The target was a bacterial polymerase beta nucleotidyltransferase domain-containing protein.

Target sequence: MLGLSETELLTLRKVFTKFDAIEEVILFGSRAFGTHQKASDVDLAIKGKNIDLDTLAKLKYILEEETNLPYFFDVVIYDKISDKALKMAIDEGGIKIYMQEFKYA

Starting minibinder: QKLTKEEYKETRAKYYPISYFILAARNGFLPKGVSKEEYNKKYAEFKELRKELYEYEEENEEEEEENQ

Folding the sequences together gives this model.
């Protein structure tokens, strides 16, 4: 269902560690939420504080241009989701693939 | 129907700016002055371009293996 290998997941996690603002990443399937011609998109919901547009743009760029992963990535900030059905789908069917465990403050 | 390699490069170049626009809009960073109709048009374009890119990538992977 995830469609990602263990190696691909490790690659994703390495990218996420570069972003202090990203505390948690939840994978959810675009096929589970709508029509789709190809099983090509990777949908990520990110949780954290003070996630801004610059962070989203850098994340998308790294995922699509600097990894060798053969996917397009759709990234949403969980706390900014206004579509209640989408938020519920993430809560009920999302798979947590990353959690920032320690922060040195 | 089927993109050439040159058309793929052109489609990809068109896709990325739109993809960043959609990223921003989906997350509440929509630029001031963008109507709902304008957003919906961009979103449809985004989906179509992504579909075309994926179809090219899939077909060329399969064709390379079967090309005698």
């Amino acid at each position: 269902m995830l469609g990602l290998s263990e190696t691909e997941l490790l690659t994703l996690r390495k990218v996420f560690t570069k972003f202090d603002a990203i505390e948690e990443v939840i994978l959810f399937g675009s096929r589970a939420f709508g029509t789709h011609q190809k099983a090509s998109d990777v949908d990520l919901a990110i949780k954290g504080k003070n996630i801004d547009l610059d962070t989203l743009a850098k994340l998308k760029y790294i995922l699509e241009e600097e990894t060798n992963l053969p996917y397009f990535f759709d990234v949403v900030i969980y706390d900014k989701i206004s579509d209640k059905a989408l938020k519920m789908a993430i809560d009920e069917g999302g798979i947590k693939i990353y959690m920032q465990e320690f922060k040195y403050a | 129907q089927k993109l050439t390699k040159e058309e793929y490069k052109e489609t990809r170049a068109k896709y990325y700016p739109i993809s960043y626009f959609i990223l921003a809009a989906r997350n509440g960073f929509l630029p001031k002055g963008v109507s709902k109709e304008e957003y919906n048009k961009k979103y449809a374009e985004f989906k179509e371009l992504r579909k075309e890119l994926y179809e090219y990538e899939e077909e060329n992977e399969e064709e390379e293996e079967e090309n005698q």

Every structure and outcome described here came from computational prediction, and no binding was measured.

## Mutant 1: positions 20, 29, 46 and 58

Tyr20→Phe + Phe29→His + Phe46→Tyr + Glu58→Asp ranked worse than the starting binder. No reliable pose emerged, so the new contacts were unknown. The binder's loop residue Phe29 had rested against the target's Asp52, Leu53, Ile77 and Lys80. A smaller, more polar histidine may have suited that partly greasy patch poorly, though any of the swaps could have contributed.

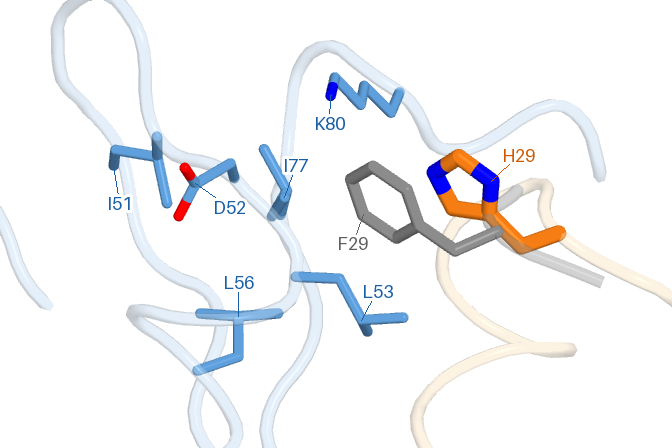
Phe29→His near the target's Leu53, Ile77 and Lys80, with the old side chain gray, the new one orange and target residues blue. These views use one predicted model apiece and draw its polar contacts as dashes; a bond that most other predictions lack is treated as absent in the text.

## Mutant 2: position 60

Asn60→Gln left predicted affinity about the same. Neither amide, on the binder's second helix, made a lasting target contact, so the extra methylene had little to act on.

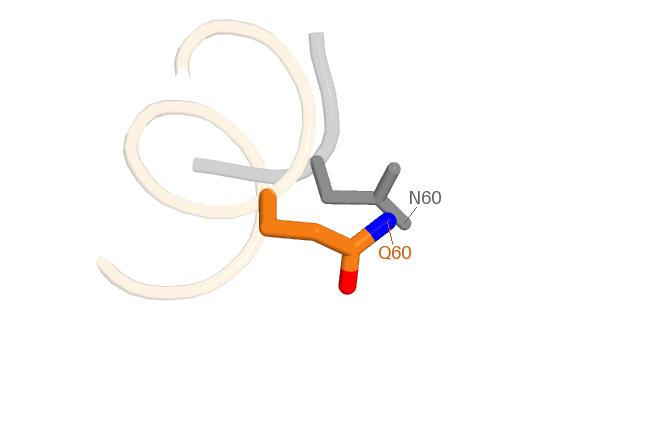
Asn60→Gln, with the old binder laid onto the new pose and no target residue close enough to draw.

## Mutant 3: position 20

With Tyr20→Leu, the ranking hardly moved. On the binder's first helix, tyrosine had lain against the target's Ala57 and Lys60, whereas leucine reached only Ala57. The binder's Tyr16 also lost a hydrogen bond to the target's Glu65, but new contacts from Arg12 and Tyr16 may have compensated. The starting binder remained the running best.

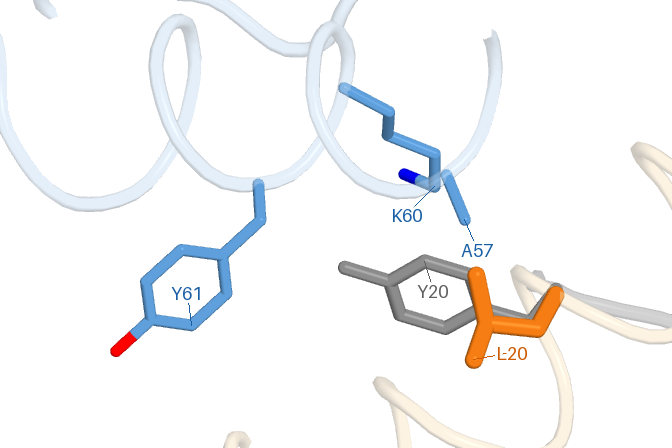
Tyr20→Leu beside the target's Ala57, Lys60 and Tyr61.

## Mutant 4: positions 15, 23, 50 and 54

Tyr15→Met + Leu23→Ile + Arg50→Tyr + Tyr54→Trp was predicted to bind far worse, and the model could not place it confidently. The binder's Arg50 had formed salt bridges with the target's Asp41 and Asp74, which neutral tyrosine could not replace. Tyr54 had hydrogen-bonded to the target's backbone at Ser40 and Phe72. Disturbing these polar anchors together was a plausible cause.

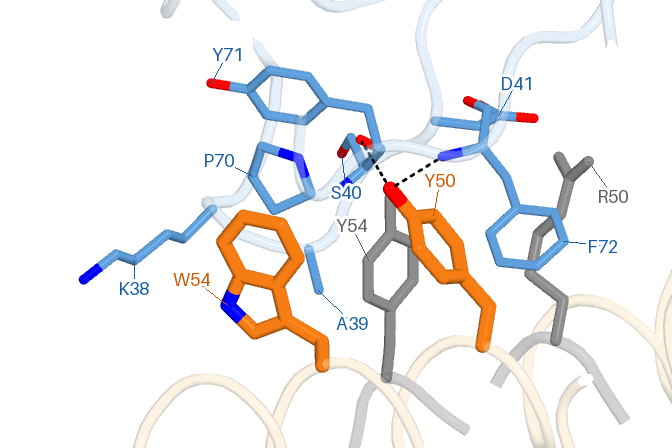
Arg50→Tyr + Tyr54→Trp near the target's Ser40, Asp41 and Phe72.

## Mutant 5: positions 29, 50, 53 and 55

Predicted affinity decreased with Phe29→Leu + Arg50→Lys + Leu53→Ile + Glu55→Ala. Leu29 retained only the target's Leu53 from the patch phenylalanine had covered. Lys50 kept the salt bridge to the target's Asp41 but lost Asp74, perhaps because an amine spans two carboxylates less easily than arginine's broad guanidinium. The binder's Ile53 still touched the target's Phe72 and position 55 stayed uninvolved, making the first two swaps the likelier causes.

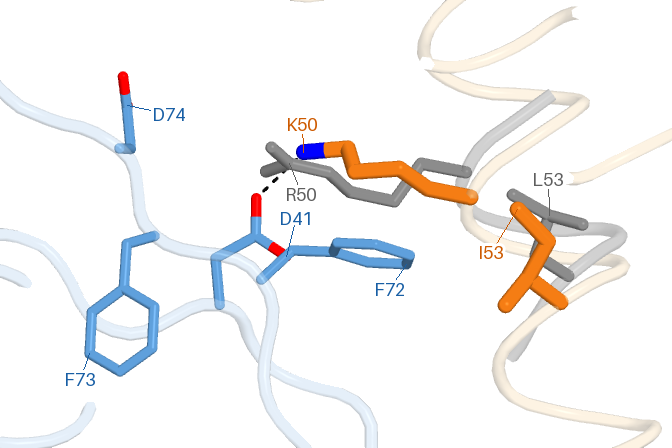
Arg50→Lys + Leu53→Ile beside the target's Asp41, Phe72 and Asp74.

## Mutant 6: positions 23, 24, 50 and 53

Leu23→Met + Ala24→Val + Arg50→Met + Leu53→Phe ranked far worse and gave no dependable pose. The binder's Leu23 had nestled against the target's Leu56, Lys60 and Val75, with Ala24 against the target's Leu53. Reshaping that pair may have spoiled a close fit, while methionine at 50 removed the charge needed for salt bridges.

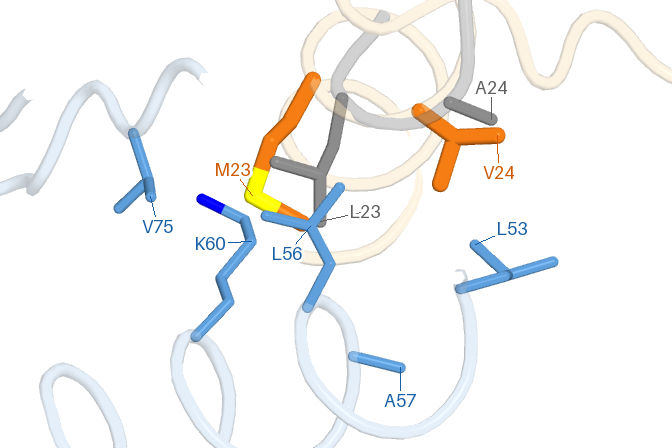
Leu23→Met + Ala24→Val near the target's Leu53, Leu56, Lys60 and Val75.

## Mutant 7: positions 19, 27, 51 and 53

For Ser19→Leu + Asn27→Ser + Lys51→Glu + Leu53→Pro, predicted affinity was far lower. The pose was too uncertain to read. The binder's Asn27 had hydrogen-bonded to the backbone of the target's Val75 and Ile77, a strand that serine was probably too short to grip in the same way. Leucine could not repeat Ser19's hydrogen bond to the target's Lys60, and proline risked breaking the binder's second helix.

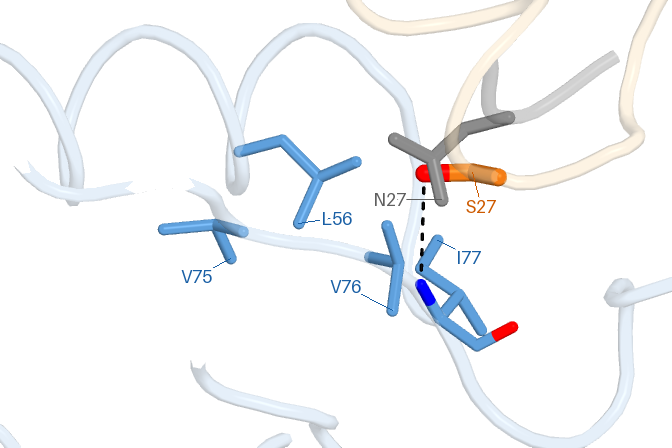
Asn27→Ser beside the target's Leu56, Val75, Val76 and Ile77.

## Mutant 8: positions 29, 53, 57 and 60

Phe29→Trp + Leu53→Met + Glu57→Met + Asn60→Gln ranked better and became the running best. Trp29 covered the same target patch with a larger ring, and Met53 stayed on the target's Phe72. Glu57 had made no stable contact, but Met57 reached the target's Pro70 and Phe72.

Elsewhere, the binder's Arg12 gained contacts with the target's Glu64 backbone and Phe72, and Arg50 gained a salt bridge to Glu64. Fuller nonpolar coverage probably helped, although no swap could be credited individually. Asn60→Gln had made little difference alone.

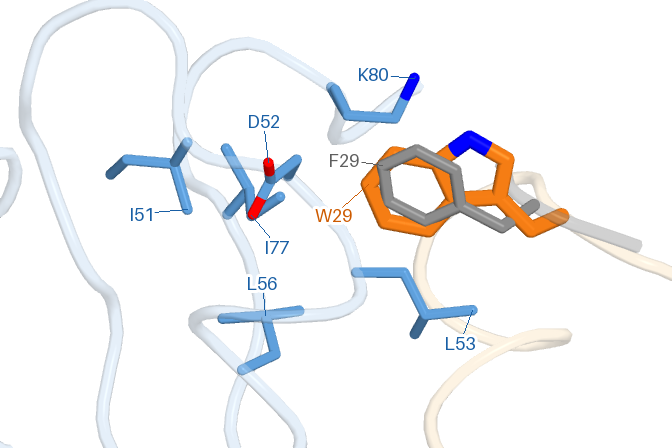
Phe29→Trp against the target's Asp52, Leu53, Ile77 and Lys80.

## Mutant 9: position 62

The modelled interaction was essentially unchanged by Glu62→Lys, which was not kept. Neither side chain engaged the target from this spot on the second helix, which probably explained why even a charge reversal mattered so little.

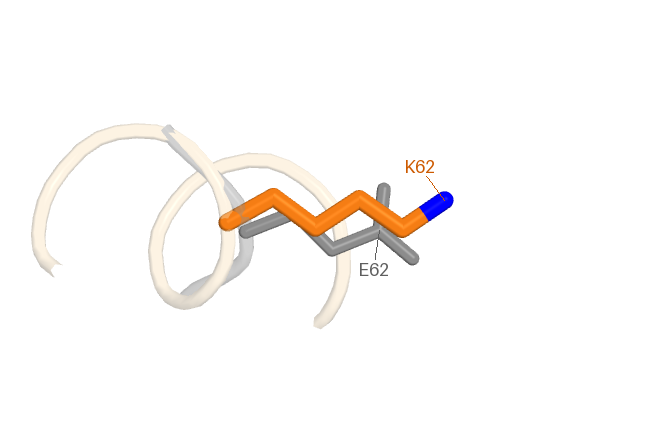
Glu62→Lys, with no target residue near enough to draw.

## Mutant 10: positions 23, 46, 47 and 57

Leu23→Val + Phe46→Tyr + Lys47→Pro + Met57→Leu made the modelled interaction far weaker, leaving no trustworthy pose. The binder's Phe46 and Lys47 had only grazed the target, but proline lacks the backbone NH that a helix needs and may have distorted the fold. Valine also shortened the side chain facing the target's Leu56, Lys60 and Val75.

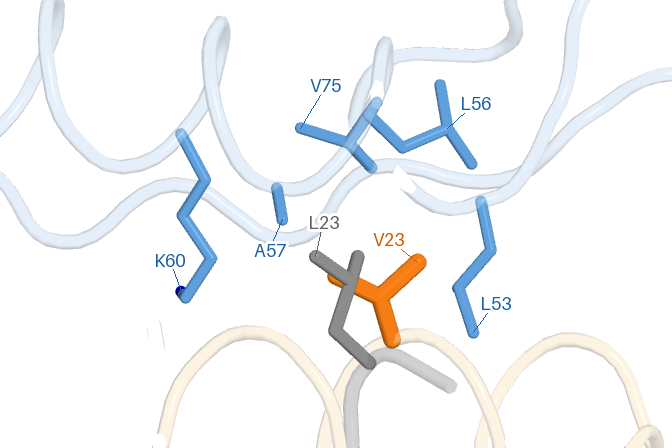
Leu23→Val near the target's Leu56, Lys60 and Val75.

## Mutant 11: positions 12, 15, 46 and 61

Predicted affinity fell steeply with Arg12→Lys + Tyr15→Glu + Phe46→His + Glu61→Arg. No convincing complex was found. The binder's Tyr15 had hydrogen-bonded to the target's Lys60 and leaned on Phe72, and glutamate offered no ring for that packing. The binder's Glu61 had paired with the target's Lys38, so arginine there may have turned attraction into repulsion.

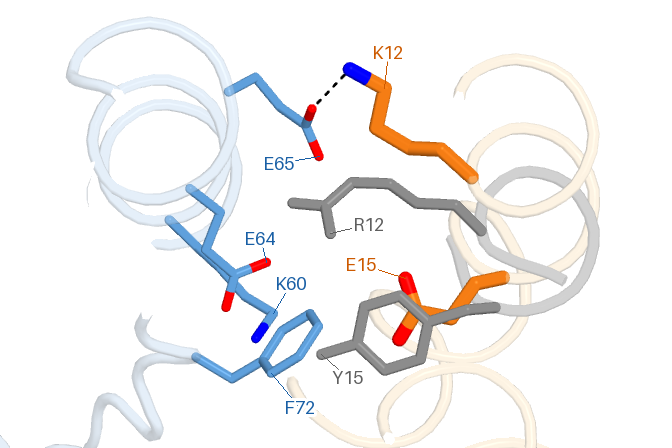
Arg12→Lys + Tyr15→Glu near the target's Lys60, Glu64, Glu65 and Phe72.

## Mutant 12: position 16

Predicted affinity increased with Tyr16→Met, which joined the running best. Tyr16 had by then no persistent target contact, and methionine only brushed the target's Glu65. The binder's neighboring Tyr15 gained a hydrogen bond to the target's Glu64. A slimmer, flexible side chain may have let the first helix settle, but these small changes explained the gain only partly.

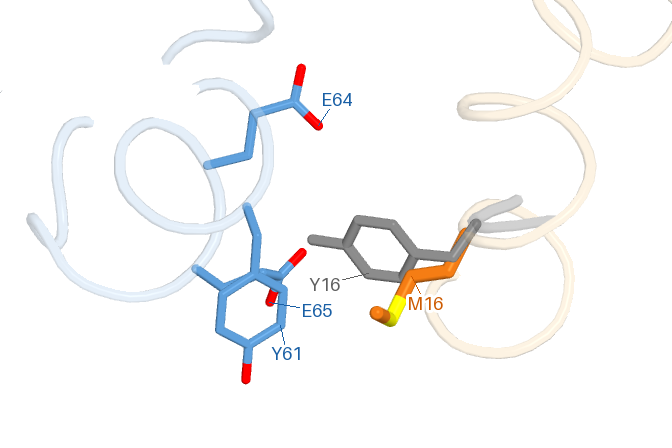
Tyr16→Met beside the target's Tyr61, Glu64 and Glu65.

## Mutant 13: position 12

Arg12→Gln was predicted to bind worse. From the binder's first helix, arginine had formed a salt bridge with the target's Glu65, hydrogen-bonded to the Glu64 backbone and lain against Phe72. Shorter, uncharged glutamine managed only a faint contact with Glu65. Because this swap came alone, it showed that Arg12 mattered in the model, probably through both reach and charge.

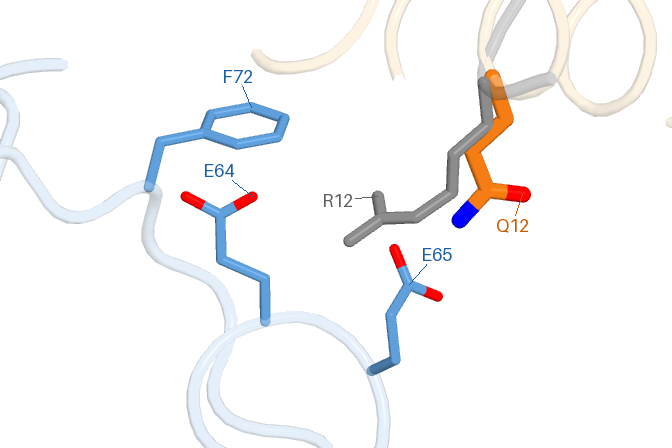
Arg12→Gln beside the target's Glu64, Glu65 and Phe72.

## Mutant 14: positions 20, 23, 26 and 46

Tyr20→Ile + Leu23→Asp + Arg26→Met + Phe46→Tyr ranked far worse. Asp23 gained a salt bridge to the target's Lys60 and a hydrogen bond to the Val75 backbone, but lost Leu56 and brought its negative charge near Asp74. Met26 gave up arginine's salt bridge to that same aspartate, and Ile20 lost the target's Lys60. Tyr46 added a hydrogen bond to Asp74, yet the new polar contacts apparently could not repay the lost packing and charge pairing.

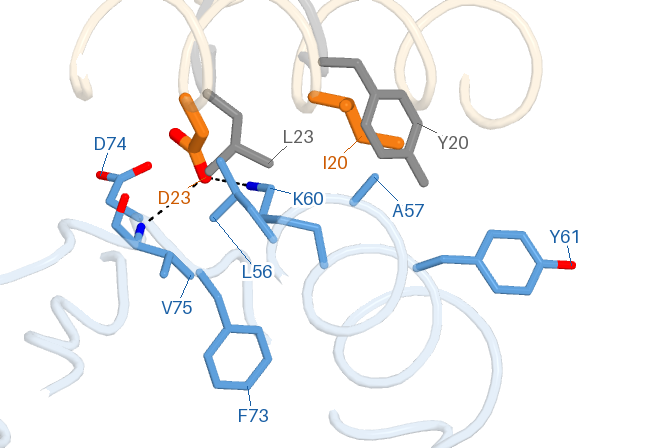
Leu23→Asp + Tyr20→Ile near the target's Leu56, Ala57, Lys60 and Asp74.

## Mutant 15: positions 12, 20, 46 and 54

The modelled interaction became far weaker with Arg12→Asn + Tyr20→His + Phe46→Tyr + Tyr54→Trp. Asn12 scarcely reached the target's Glu65, echoing glutamine, and His20 left the target's Ala57 and Lys60 for Leu53. Trp54 traded tyrosine's hydrogen bonds to the target's Asp41 and Phe72 backbone for one to the Pro70 backbone. Tyr46 bonded to the target's Lys60 and Asp74, but the binder's Ser19 and Arg50 lost contacts, suggesting a wider disturbance.

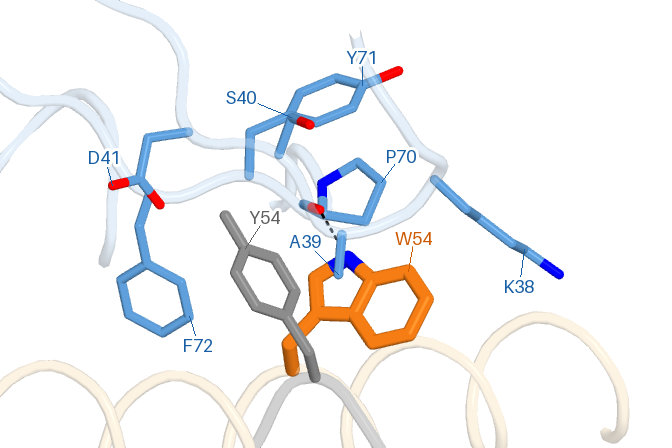
Tyr54→Trp among the target's Lys38, Ala39, Asp41, Pro70 and Phe72.

## Mutant 16: positions 2, 20, 26 and 63

Lys2→Thr + Tyr20→Phe + Arg26→Lys + Glu63→Leu was predicted to bind better and became the running best. Phe20 kept the target's Ala57 and Lys60 and added Tyr61. Lys26 preserved the salt bridge to the target's Asp74 with less packing, while positions 2 and 63 stayed clear of the target. The extra aromatic contact was a plausible contributor, but Tyr20→Phe was never tried alone and had also appeared in mutant 1, which ranked worse.

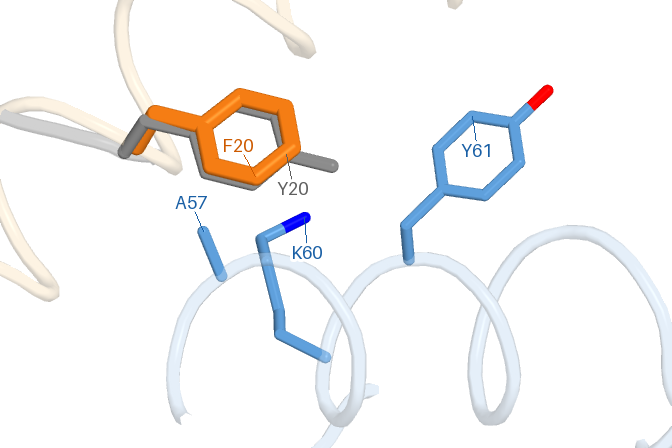
Tyr20→Phe against the target's Ala57, Lys60 and Tyr61.

## The resulting design and its interface

Mutant 16 was the overall best, combining its own swaps with those of mutants 8 and 12. It ranked far better than the starting binder and had a confidently predicted interface.

Final sequence: QTLTKEEYKETRAKYMPISFFILAAKNGWLPKGVSKEEYNKKYAEFKELRKEMYEYMEEQEELEEENQ

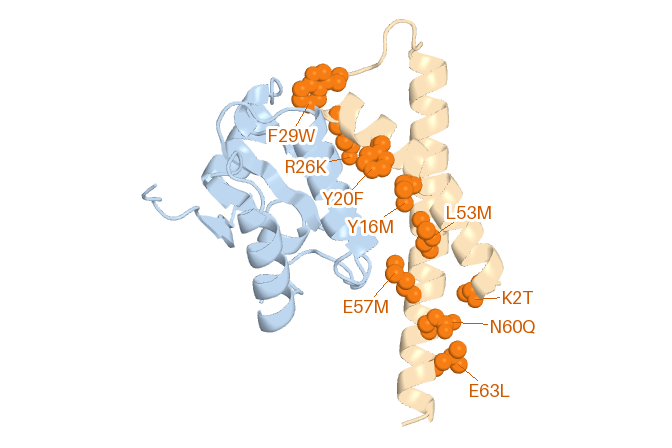
The final complex, with the target pale blue, the binder pale orange and side chains that differ from the start as orange spheres.

The predictions favored nonpolar coverage of two target regions. Around the target's helix, the binder's Met16, Phe20, Leu23, Ala24 and Trp29 covered Leu53, Leu56, Ala57 and Tyr61, extending to Val75 and Ile77. Around the target's Phe72 gathered the binder's Tyr15, Met53, Tyr54 and Met57.

They also favored well-placed polar anchors on the binder. Arg12, Arg50 and a positive side chain at 26 met the target's Glu65, Glu64, Asp41 and Asp74, while Glu61 met Lys38. Asn27 and Tyr54 hydrogen-bonded to the target's backbone, and Ser19 to its Lys60.

The clearest thing to avoid was trading Arg12 for a shorter, neutral residue. Mutants that replaced Leu23, Asn27, Arg50 or Tyr54, shrank the side chain at 29 or put proline in a helix also ranked worse, although those swaps always came in groups. Lone swaps away from the interface, at binder positions 60 and 62, made little predicted difference.